Substitutions in a nanobody modelled against an antibiotic biosynthesis monooxygenase

The surface that this nanobody covered, on an antibiotic biosynthesis monooxygenase from Gammaproteobacteria, ran from a helical face to the edge of a neighbouring sheet. It combined small nonpolar side chains with scattered charges and exposed backbone.

Target sequence: MSAPDTPLVFYVKLQVKPERVQDWLDALHTLVDRMADEPAFVSCDLHRDAQDPTLFTLYERWNEASVEDFLAHQSTDYRAAYDALLPELLQRPREPQVLELLQSWR

Starting nanobody: EVQLVESGGGLVQAGGFLRLSCELRGSIPNILLMAWFRQAPGKEREFVAGMNPAGNTVEFVKGRFTISRDNAKSTVYLQMSSLKPEDTAIYFCARLGYEYSGGRIHEEFYWGRGTQVTVSS

Predicted structure:
């Protein structure tokens, strides 16, 4: 498998339980620290919604040729640990959206 | 329909052991995680142990609870040892699955009904 010319892009909204926000932030930090060492990892930007302090977004870029290839590489112990915590931390399941990068400006 | 059926709970003395079983009836298309959770009276449900399809395990009850599986029987186990009164809870098995469609990854946890574990001092 070869790396694509443009990254595969995910946009993830996470609605966190108000009393569990710091717990979720800690869990996310642990996950992303491990993901950042992976060969296909490009970047992950975490934002909090400006008005809803419990709504967060992740903007992820990966050097994977397809969503199917990305999903085939998701069997790691640190992802299992993170996924296991989400029912107690989130108000509802996340639903990652796949995006196509059309253009970047710097 | 998808059903997760737990068994093996019961009353046990402190220091004892139990093995919980969870059979999947039906199918879940793309399993990411097979897991056990527990909920003690008046507390939030908490993660106990999980295993991904690759066989990697995550076990939060350090050194005492071990998750395993038998793929031929579609069954996941929780081996519980050195049980303590604070382990008293309803134990739920779960599966996390997903589908990719319409440009989105749709994740869903499927839950069993739970089996009671009571540890007496």
């Amino acid at each position: 498998m070869s790396a694509p010319d443009t990254p595969l892009v995910f946009y993830v909204k996470l609605q966190v339980k108000p009393e569990r926000v710091q717990d979720w932030l800690d869990a996310l930090h642990t996950l992303v620290d491990r993901m950042a060492d992976e060969p296909a990892f490009v970047s992950c930007d975490l934002h909090r919604d400006a008005q809803d302090p419990t709504l967060f977004t992740l903007y992820e870029r990966w050097n994977e040729a397809s969503v199917e290839d990305f999903l085939a590489h998701q069997s790691t112990d640190y992802r299992a640990a993170y996924d296991a915590l989400l029912p107690e931390l989130l108000q509802r399941p996340r639903e990652p959206q796949v995006l196509e990068l059309l253009q970047s400006w710097r | 329909e998808v059903q997760l059926v737990e068994s093996g709970g019961g009353l046990v003395q402190a220091g004892g052991f139990l093995r919980l079983s969870c059979e999947l009836r039906g199918s879940i298309p793309n399993i990411l995680l097979m897991a056990w959770f527990r909920q003690a009276p008046g507390k939030e449900r908490e993660f106990v142990a999980g295993m991904n399809p690759a066989g990697n395990t995550v076990e939060f009850v350090k050194g005492r609870f071990t998750i395993s599986r038998d793929n031929a029987k579609s069954t996941v186990y929780l081996q519980m040892s050195s049980l303590k009164p604070e382990d008293t809870a309803i134990y739920f098995c779960a599966r996390l699955g997903y589908e990719y469609s319409g440009g989105r990854i749709h994740e869903e946890f499927y839950w069993g009904r739970g089996t009671q574990v009571t540890v007496s001092s």

Residues are numbered sequentially along each chain, not by an antibody scheme. All structures and binding outcomes here were computational estimates, and none was measured.

In the starting model, the binder's CDR2 lay along target residues Ser75 to Ala81, while CDR1 and the framework covered Ala80 to Pro87. CDR3 reached Val67, Leu71, Phe10 and the stretch from Arg94 to Val98. Each variant was made from the baseline, the best design up to that point, and compared with it.

Variant 1. E107D, in CDR3, left the modelled interaction about as strong as before. The shorter Asp107 kept the salt bridge that Glu107 had made to target Arg94 and also packed against it, suggesting that either acid could serve. Binder Ile105 picked up target Val98, while Arg104 and His106 lost hydrogen bonds to target Gln97 and Glu95. The starting design remained the baseline.

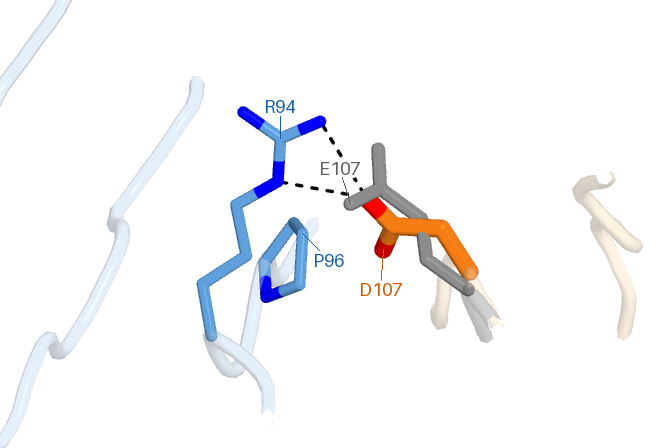
E107D beside target Arg94 and Pro96, with the old side chain in gray, the new one in orange and target residues in blue. Here and below, any dashes link polar atoms that lie close in one sampled model; the text counts only contacts that most of the models share.

Variant 2. A54V in CDR2, with Y100G and E107M in CDR3, produced a large predicted loss. Binder Tyr100 had rested on target Val67 and Val98, Glu107 had paired with Arg94, and Ala54 had only grazed Ser75. The variant could not be placed reliably, so its new contacts were unknown. Removing both a ring and a charge was a plausible cause, and the substitutions were dropped.

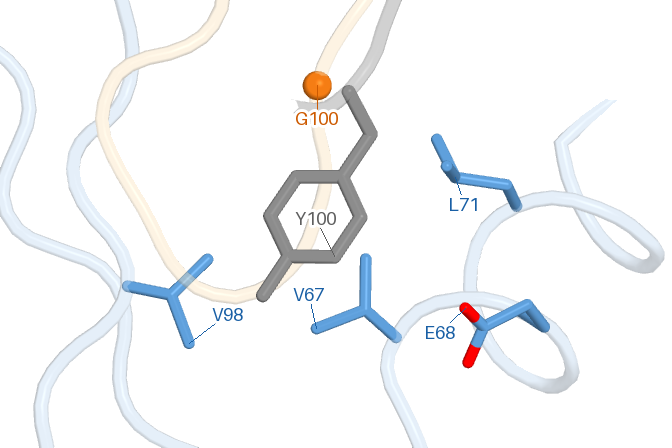
Y100G, laid onto the earlier design's pose, with target Val67, Glu68, Leu71 and Val98.

Variant 3. With Y98F, R104Y and I105H, all in CDR3, the modelled interaction became much weaker. Phe98 kept the contact with target Leu71 and added Pro96, but Tyr104 made no consistent contact where arginine had met Glu95 and Gln97. His105 touched target Pro96 and Gln97, giving up isoleucine's packing on Phe10 and its backbone hydrogen bond to Pro96. A polar ring may have suited this nonpolar spot poorly. The baseline stood.

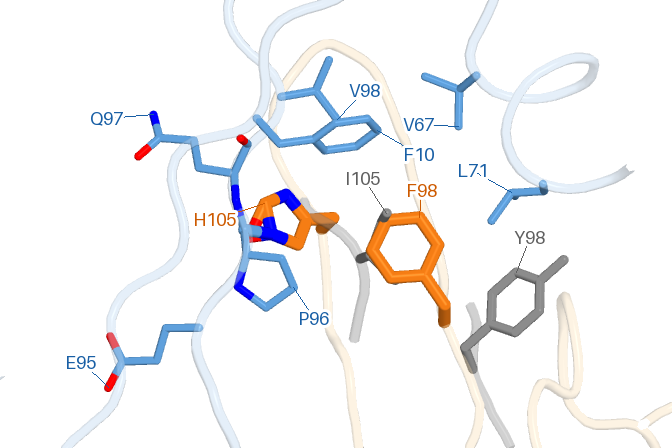
I105H and Y98F near target Phe10, Leu71, Pro96 and Gln97.

Variant 4. N52D, in CDR2, gave a predicted gain. Like the asparagine before it, Asp52 packed on target Ser75 and hydrogen-bonded to the backbone of Thr76, and binder Asn56 now touched Thr76 too. A carboxylate can accept hydrogen bonds well, but such similar contacts did not explain the gain. This variant became the baseline.

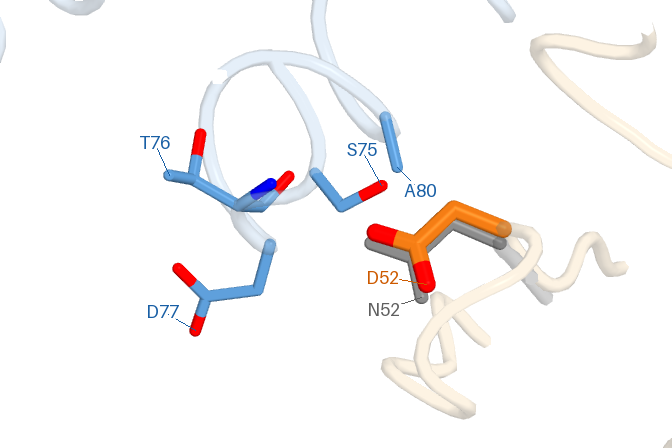
N52D with target Ser75, Thr76, Asp77 and Ala80.

Variant 5. L32Y in CDR1, together with R104H and F109Y in CDR3, made the modelled interaction stronger. Tyr32 reached target Asp83, where leucine had made no lasting contact. Tyr109 kept phenylalanine's contact with target Pro87 and extended to Pro93, while His104 stayed against Gln97 without arginine's hydrogen bond. Aromatic rings pack well on proline, so wider coverage may have helped, though no substitution was isolated. All three were carried forward, despite the loss of Asp52's bond to target Thr76.

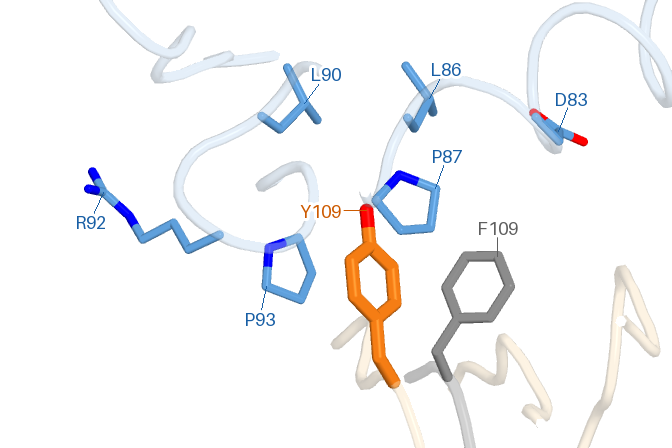
F109Y among target Asp83, Leu86, Pro87, Leu90 and Pro93.

Variant 6. Y32L and M34S in CDR1, plus A54N in CDR2, led to a predicted loss. Leu32 scarcely reached target Asp83, on which tyrosine had packed, and neither residue at binder position 34 engaged the target. Asn54 added a hydrogen bond to the backbone of target Ser75. Losing the tyrosine was a possible cause, although binder Phe47, Leu96 and Glu107 also shed contacts. The baseline was kept.

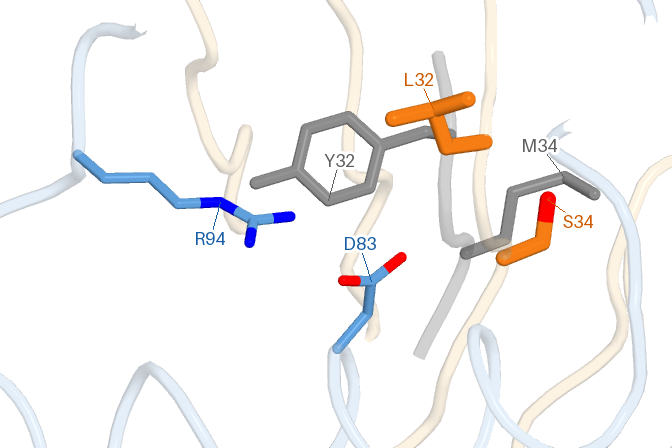
Y32L and M34S shown with target Asp83 and Arg94.

Variant 7. The modelled interaction weakened sharply with D52E in CDR2 and Y100F and G103L in CDR3. Glu52 added a hydrogen bond to target Ser75 and packing on Ala80, while Phe100 kept Val67 but traded Val98 for Leu71. Leu103 lost the backbone hydrogen bond that glycine had made to target Val98, perhaps because leucine cannot adopt all of glycine's conformations. Binder Leu33, Asn56 and Tyr98 lost contacts too, and nothing was retained.

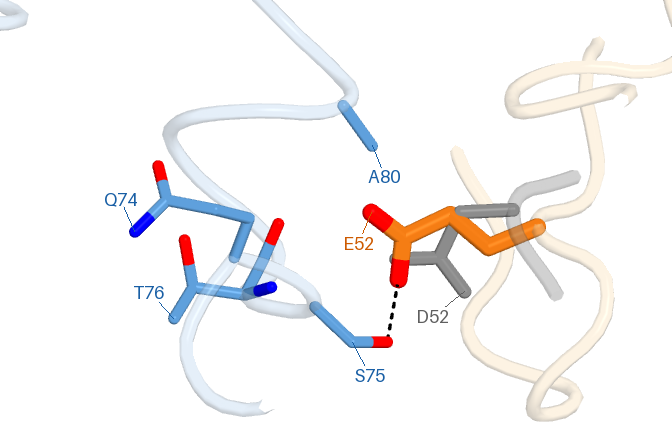
D52E with target Gln74, Ser75, Thr76 and Ala80.

Variant 8. A54N alone made no appreciable difference to predicted binding. The CDR2 asparagine packed on and hydrogen-bonded to target Ser75, which alanine had only brushed. Elsewhere, binder Phe47 lost its backbone bond to target Glu88, and Glu107 left Pro96. A new surface hydrogen bond may do little more than replace one to water. The baseline did not change.

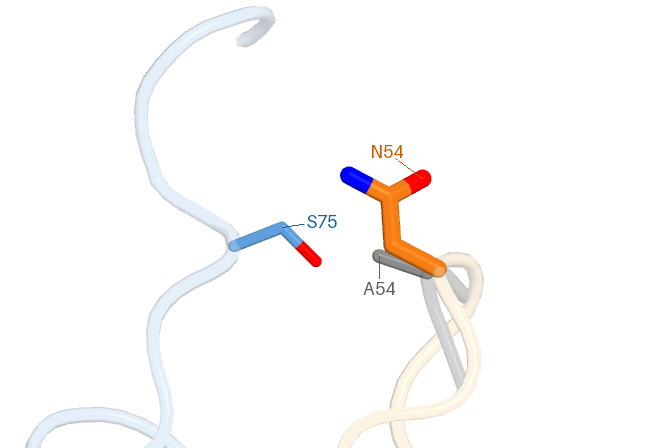
A54N next to target Ser75.

Variant 9. A54H, N56Y and V58I, all in CDR2, brought a predicted loss. His54 hydrogen-bonded to target Ser75, but Tyr56 kept only the packing on Asp77 and lacked asparagine's bond to the Ser75 backbone. Ile58 covered the same target Ala80 and Ala81 as valine. The added bulk may have shifted the binder, since the distant Tyr100 and Gly103 both lost contacts with target Val98. The set was discarded.

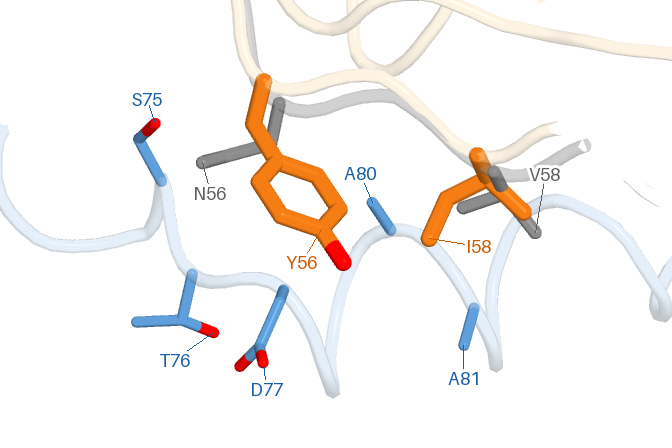
N56Y and V58I along target Ser75, Thr76, Asp77, Ala80 and Ala81.

Variant 10. Combining D52Q and A54R in CDR2 with I105T in CDR3 weakened the modelled interaction. Gln52 added bonds to the backbone of target Gln74 and Thr76, Arg54 remained marginal, and framework Arg45 formed a salt bridge with target Glu88. Thr105 preserved the backbone bond to target Pro96 but no longer reached Phe10. That lost nonpolar packing may have outweighed the new polar contacts, and the baseline stayed.

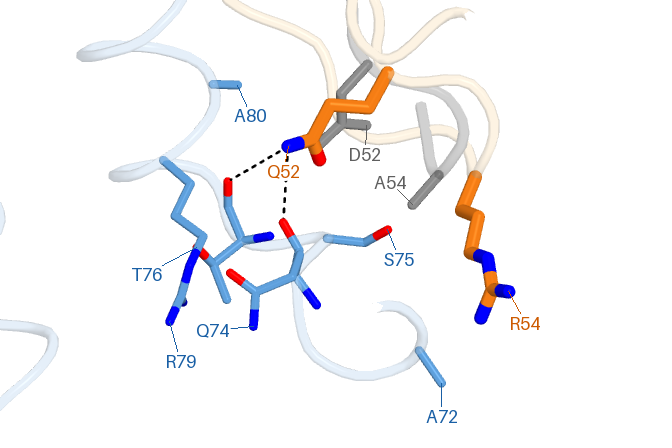
D52Q and A54R near target Ala72, Gln74, Ser75, Thr76 and Ala80.

Variant 11. M34S in CDR1, A54N in CDR2 and H106S in CDR3 yielded a predicted gain. Asn54 packed on target Ser75 and bonded to its backbone, and binder Asp52 gained Ala80. Binder positions 34 and 106 had no stable target contact before or after, while Tyr100 left target Val98 and Ile105 lost its backbone bond to Pro96. Because A54N alone had been neutral, the serines may have helped indirectly through loop shape, though the contacts did not show how. This became the baseline.

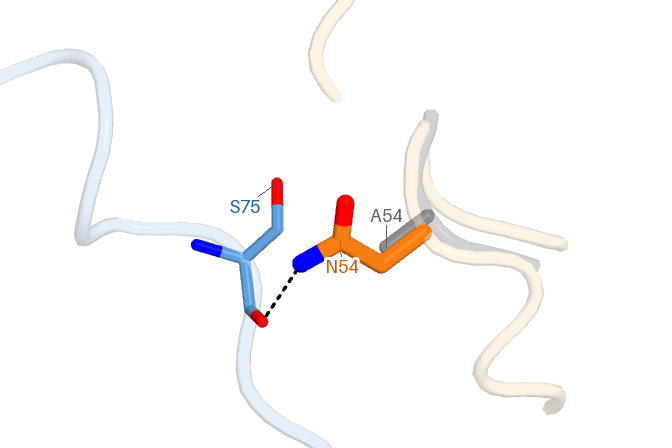
A54N and the neighbouring target Ser75.

Variant 12. Y32R in CDR1, V58L in CDR2 and E108Y in CDR3 left the modelled interaction weaker. In this baseline, Tyr32 packed on target Asp83 and hydrogen-bonded to Arg94. Arg32 formed a salt bridge with Asp83 but brought a positive charge close to Arg94, which may have offset it. Leu58 covered the same alanines as valine, Tyr108 stayed at the fringe near target Pro93, and binder Asp52 and Asn54 lost contacts with Ser75. None was adopted.

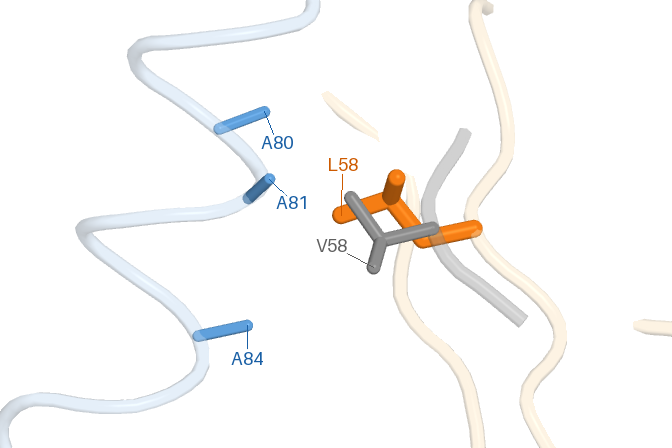
V58L over target Ala80, Ala81 and Ala84.

Variant 13. A predicted loss followed L96W in CDR3. Tryptophan packed on target Pro87 as leucine had, but framework Phe37 lost that proline and binder Asp52 lost Ala80. The larger ring may have crowded its neighbours, and restored CDR3 contacts with target Pro96 and Val98 did not compensate. Leucine was kept.

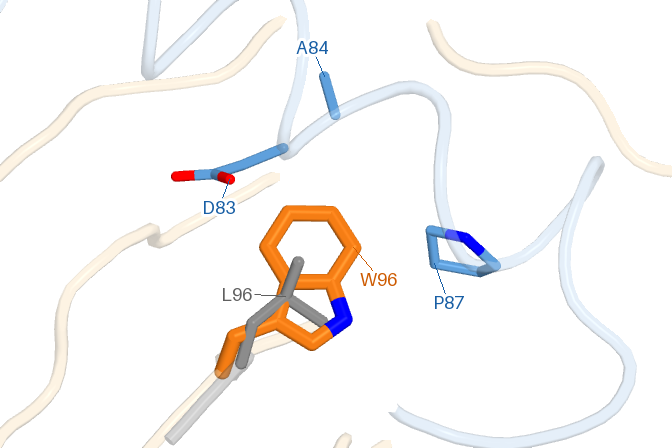
L96W with target Asp83, Ala84 and Pro87.

Variant 14. D52E and V58L in CDR2, with Y109M in CDR3, made the modelled interaction far weaker. Glu52 kept target Ala80 but lost Ser75, as did binder Asn54. Leu58 and Met109 touched the same target residues as their predecessors. Longer side chains may have displaced CDR2, and methionine may have fitted the prolines less well than a flat ring. The baseline held.

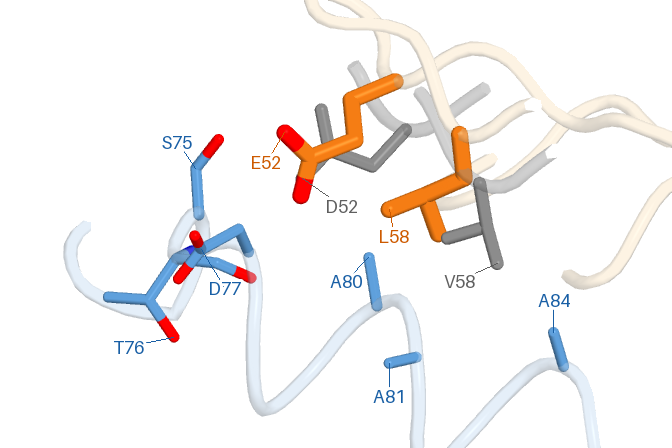
V58L and D52E along target Ser75, Asp77, Ala80, Ala81 and Ala84.

Variant 15. Y32L in CDR1, P53R in CDR2 and Y109W in CDR3 caused a large predicted loss. Leu32 gave up tyrosine's contacts with target Asp83 and Arg94, and Trp109 kept Pro87 but lost Pro93. Arg53 made new hydrogen bonds to target Ser75 and the Leu71 backbone, although removing proline may have loosened the loop. The variant was set aside.

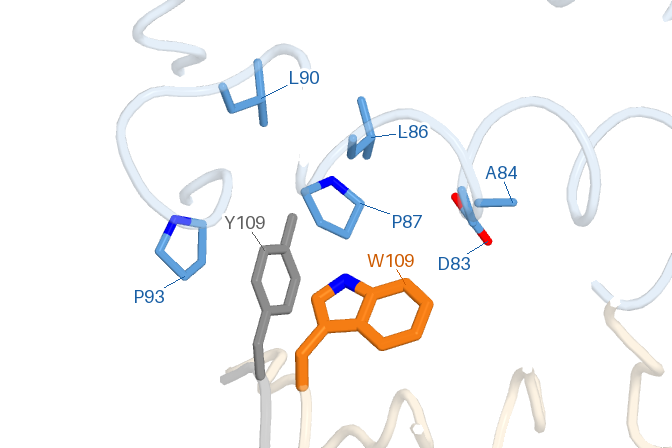
Y109W among target Asp83, Leu86, Pro87, Leu90 and Pro93.

Variant 16. With L33W in CDR1 and I105L and E107D in CDR3, the modelled interaction became much weaker. No dependable pose emerged, so only the old contacts were known: binder Leu33 on target Asp83 and Ala84, Ile105 on Phe10, Pro96 and Val98, and Glu107 on Arg94 and Pro96. E107D had been neutral in the starting design, which cast more suspicion on the bulky tryptophan or the reshaped side chain at 105. All three were dropped.

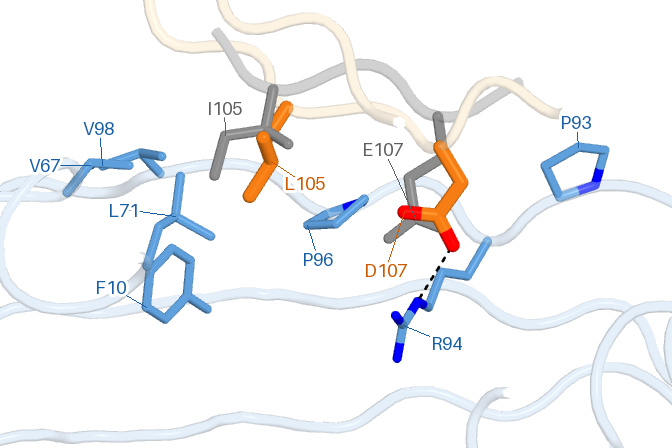
I105L and E107D with target Phe10, Arg94, Pro96 and Val98.

Variant 17. L33I in CDR1, with G103N and Y109I in CDR3, resulted in a predicted loss. Ile33 added target Ala80 to leucine's contacts, Asn103 made a backbone bond to Val98 that glycine no longer had, and Ile109 still touched both prolines. Binder Asn54 and Asn56 lost their bonds to the Ser75 backbone, though other bonds to that serine appeared. These contacts offered no clear explanation, and the baseline was retained.

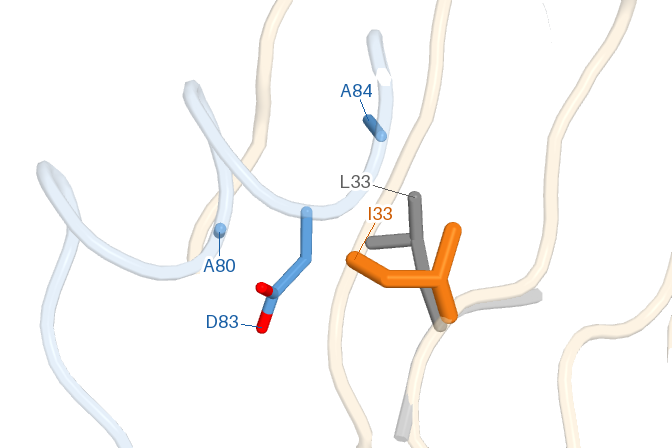
L33I against target Ala80, Asp83 and Ala84.

The best design was variant 11, carrying L32Y, M34S, N52D, A54N, R104H, H106S and F109Y. It showed a large predicted gain over the start, and its interface was modelled with confidence.

Final nanobody: EVQLVESGGGLVQAGGFLRLSCELRGSIPNIYLSAWFRQAPGKEREFVAGMDPNGNTVEFVKGRFTISRDNAKSTVYLQMSSLKPEDTAIYFCARLGYEYSGGHISEEYYWGRGTQVTVSS

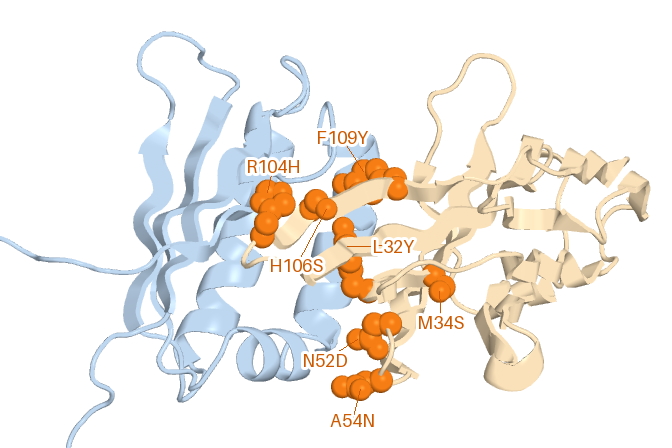
The whole final complex, with the target in pale blue, the binder in pale orange and side chains that differ from the start as orange spheres.

Overall, the predictions favoured short polar CDR2 side chains around target Ser75 to Asp77, with Asp52 the only gain isolated by a single substitution, and Asn54 and Asn56 bonding to the Ser75 backbone. Binder Leu33, Val58, Phe47 and Phe60 supplied nonpolar cover for the helix. Target Pro87 took binder Leu96, Phe37, Trp111 and Tyr109, with the last also reaching Pro93. Toward the sheet, the models favoured Ile105 on target Phe10, Pro96 and Val98, aromatic rings at 98 and 100 on Leu71 and Val67, an acid at 107 facing Arg94, and Tyr32 spanning Asp83 and Arg94.

The predictions argued against tryptophan at binder position 96 and, less directly because the substitutions came in groups, against longer side chains at 52 and 58, a positive charge at 32, and replacing Ile105 or Tyr109. Extra hydrogen bonds and salt bridges were an unreliable guide to predicted gain, especially where existing packing was disturbed.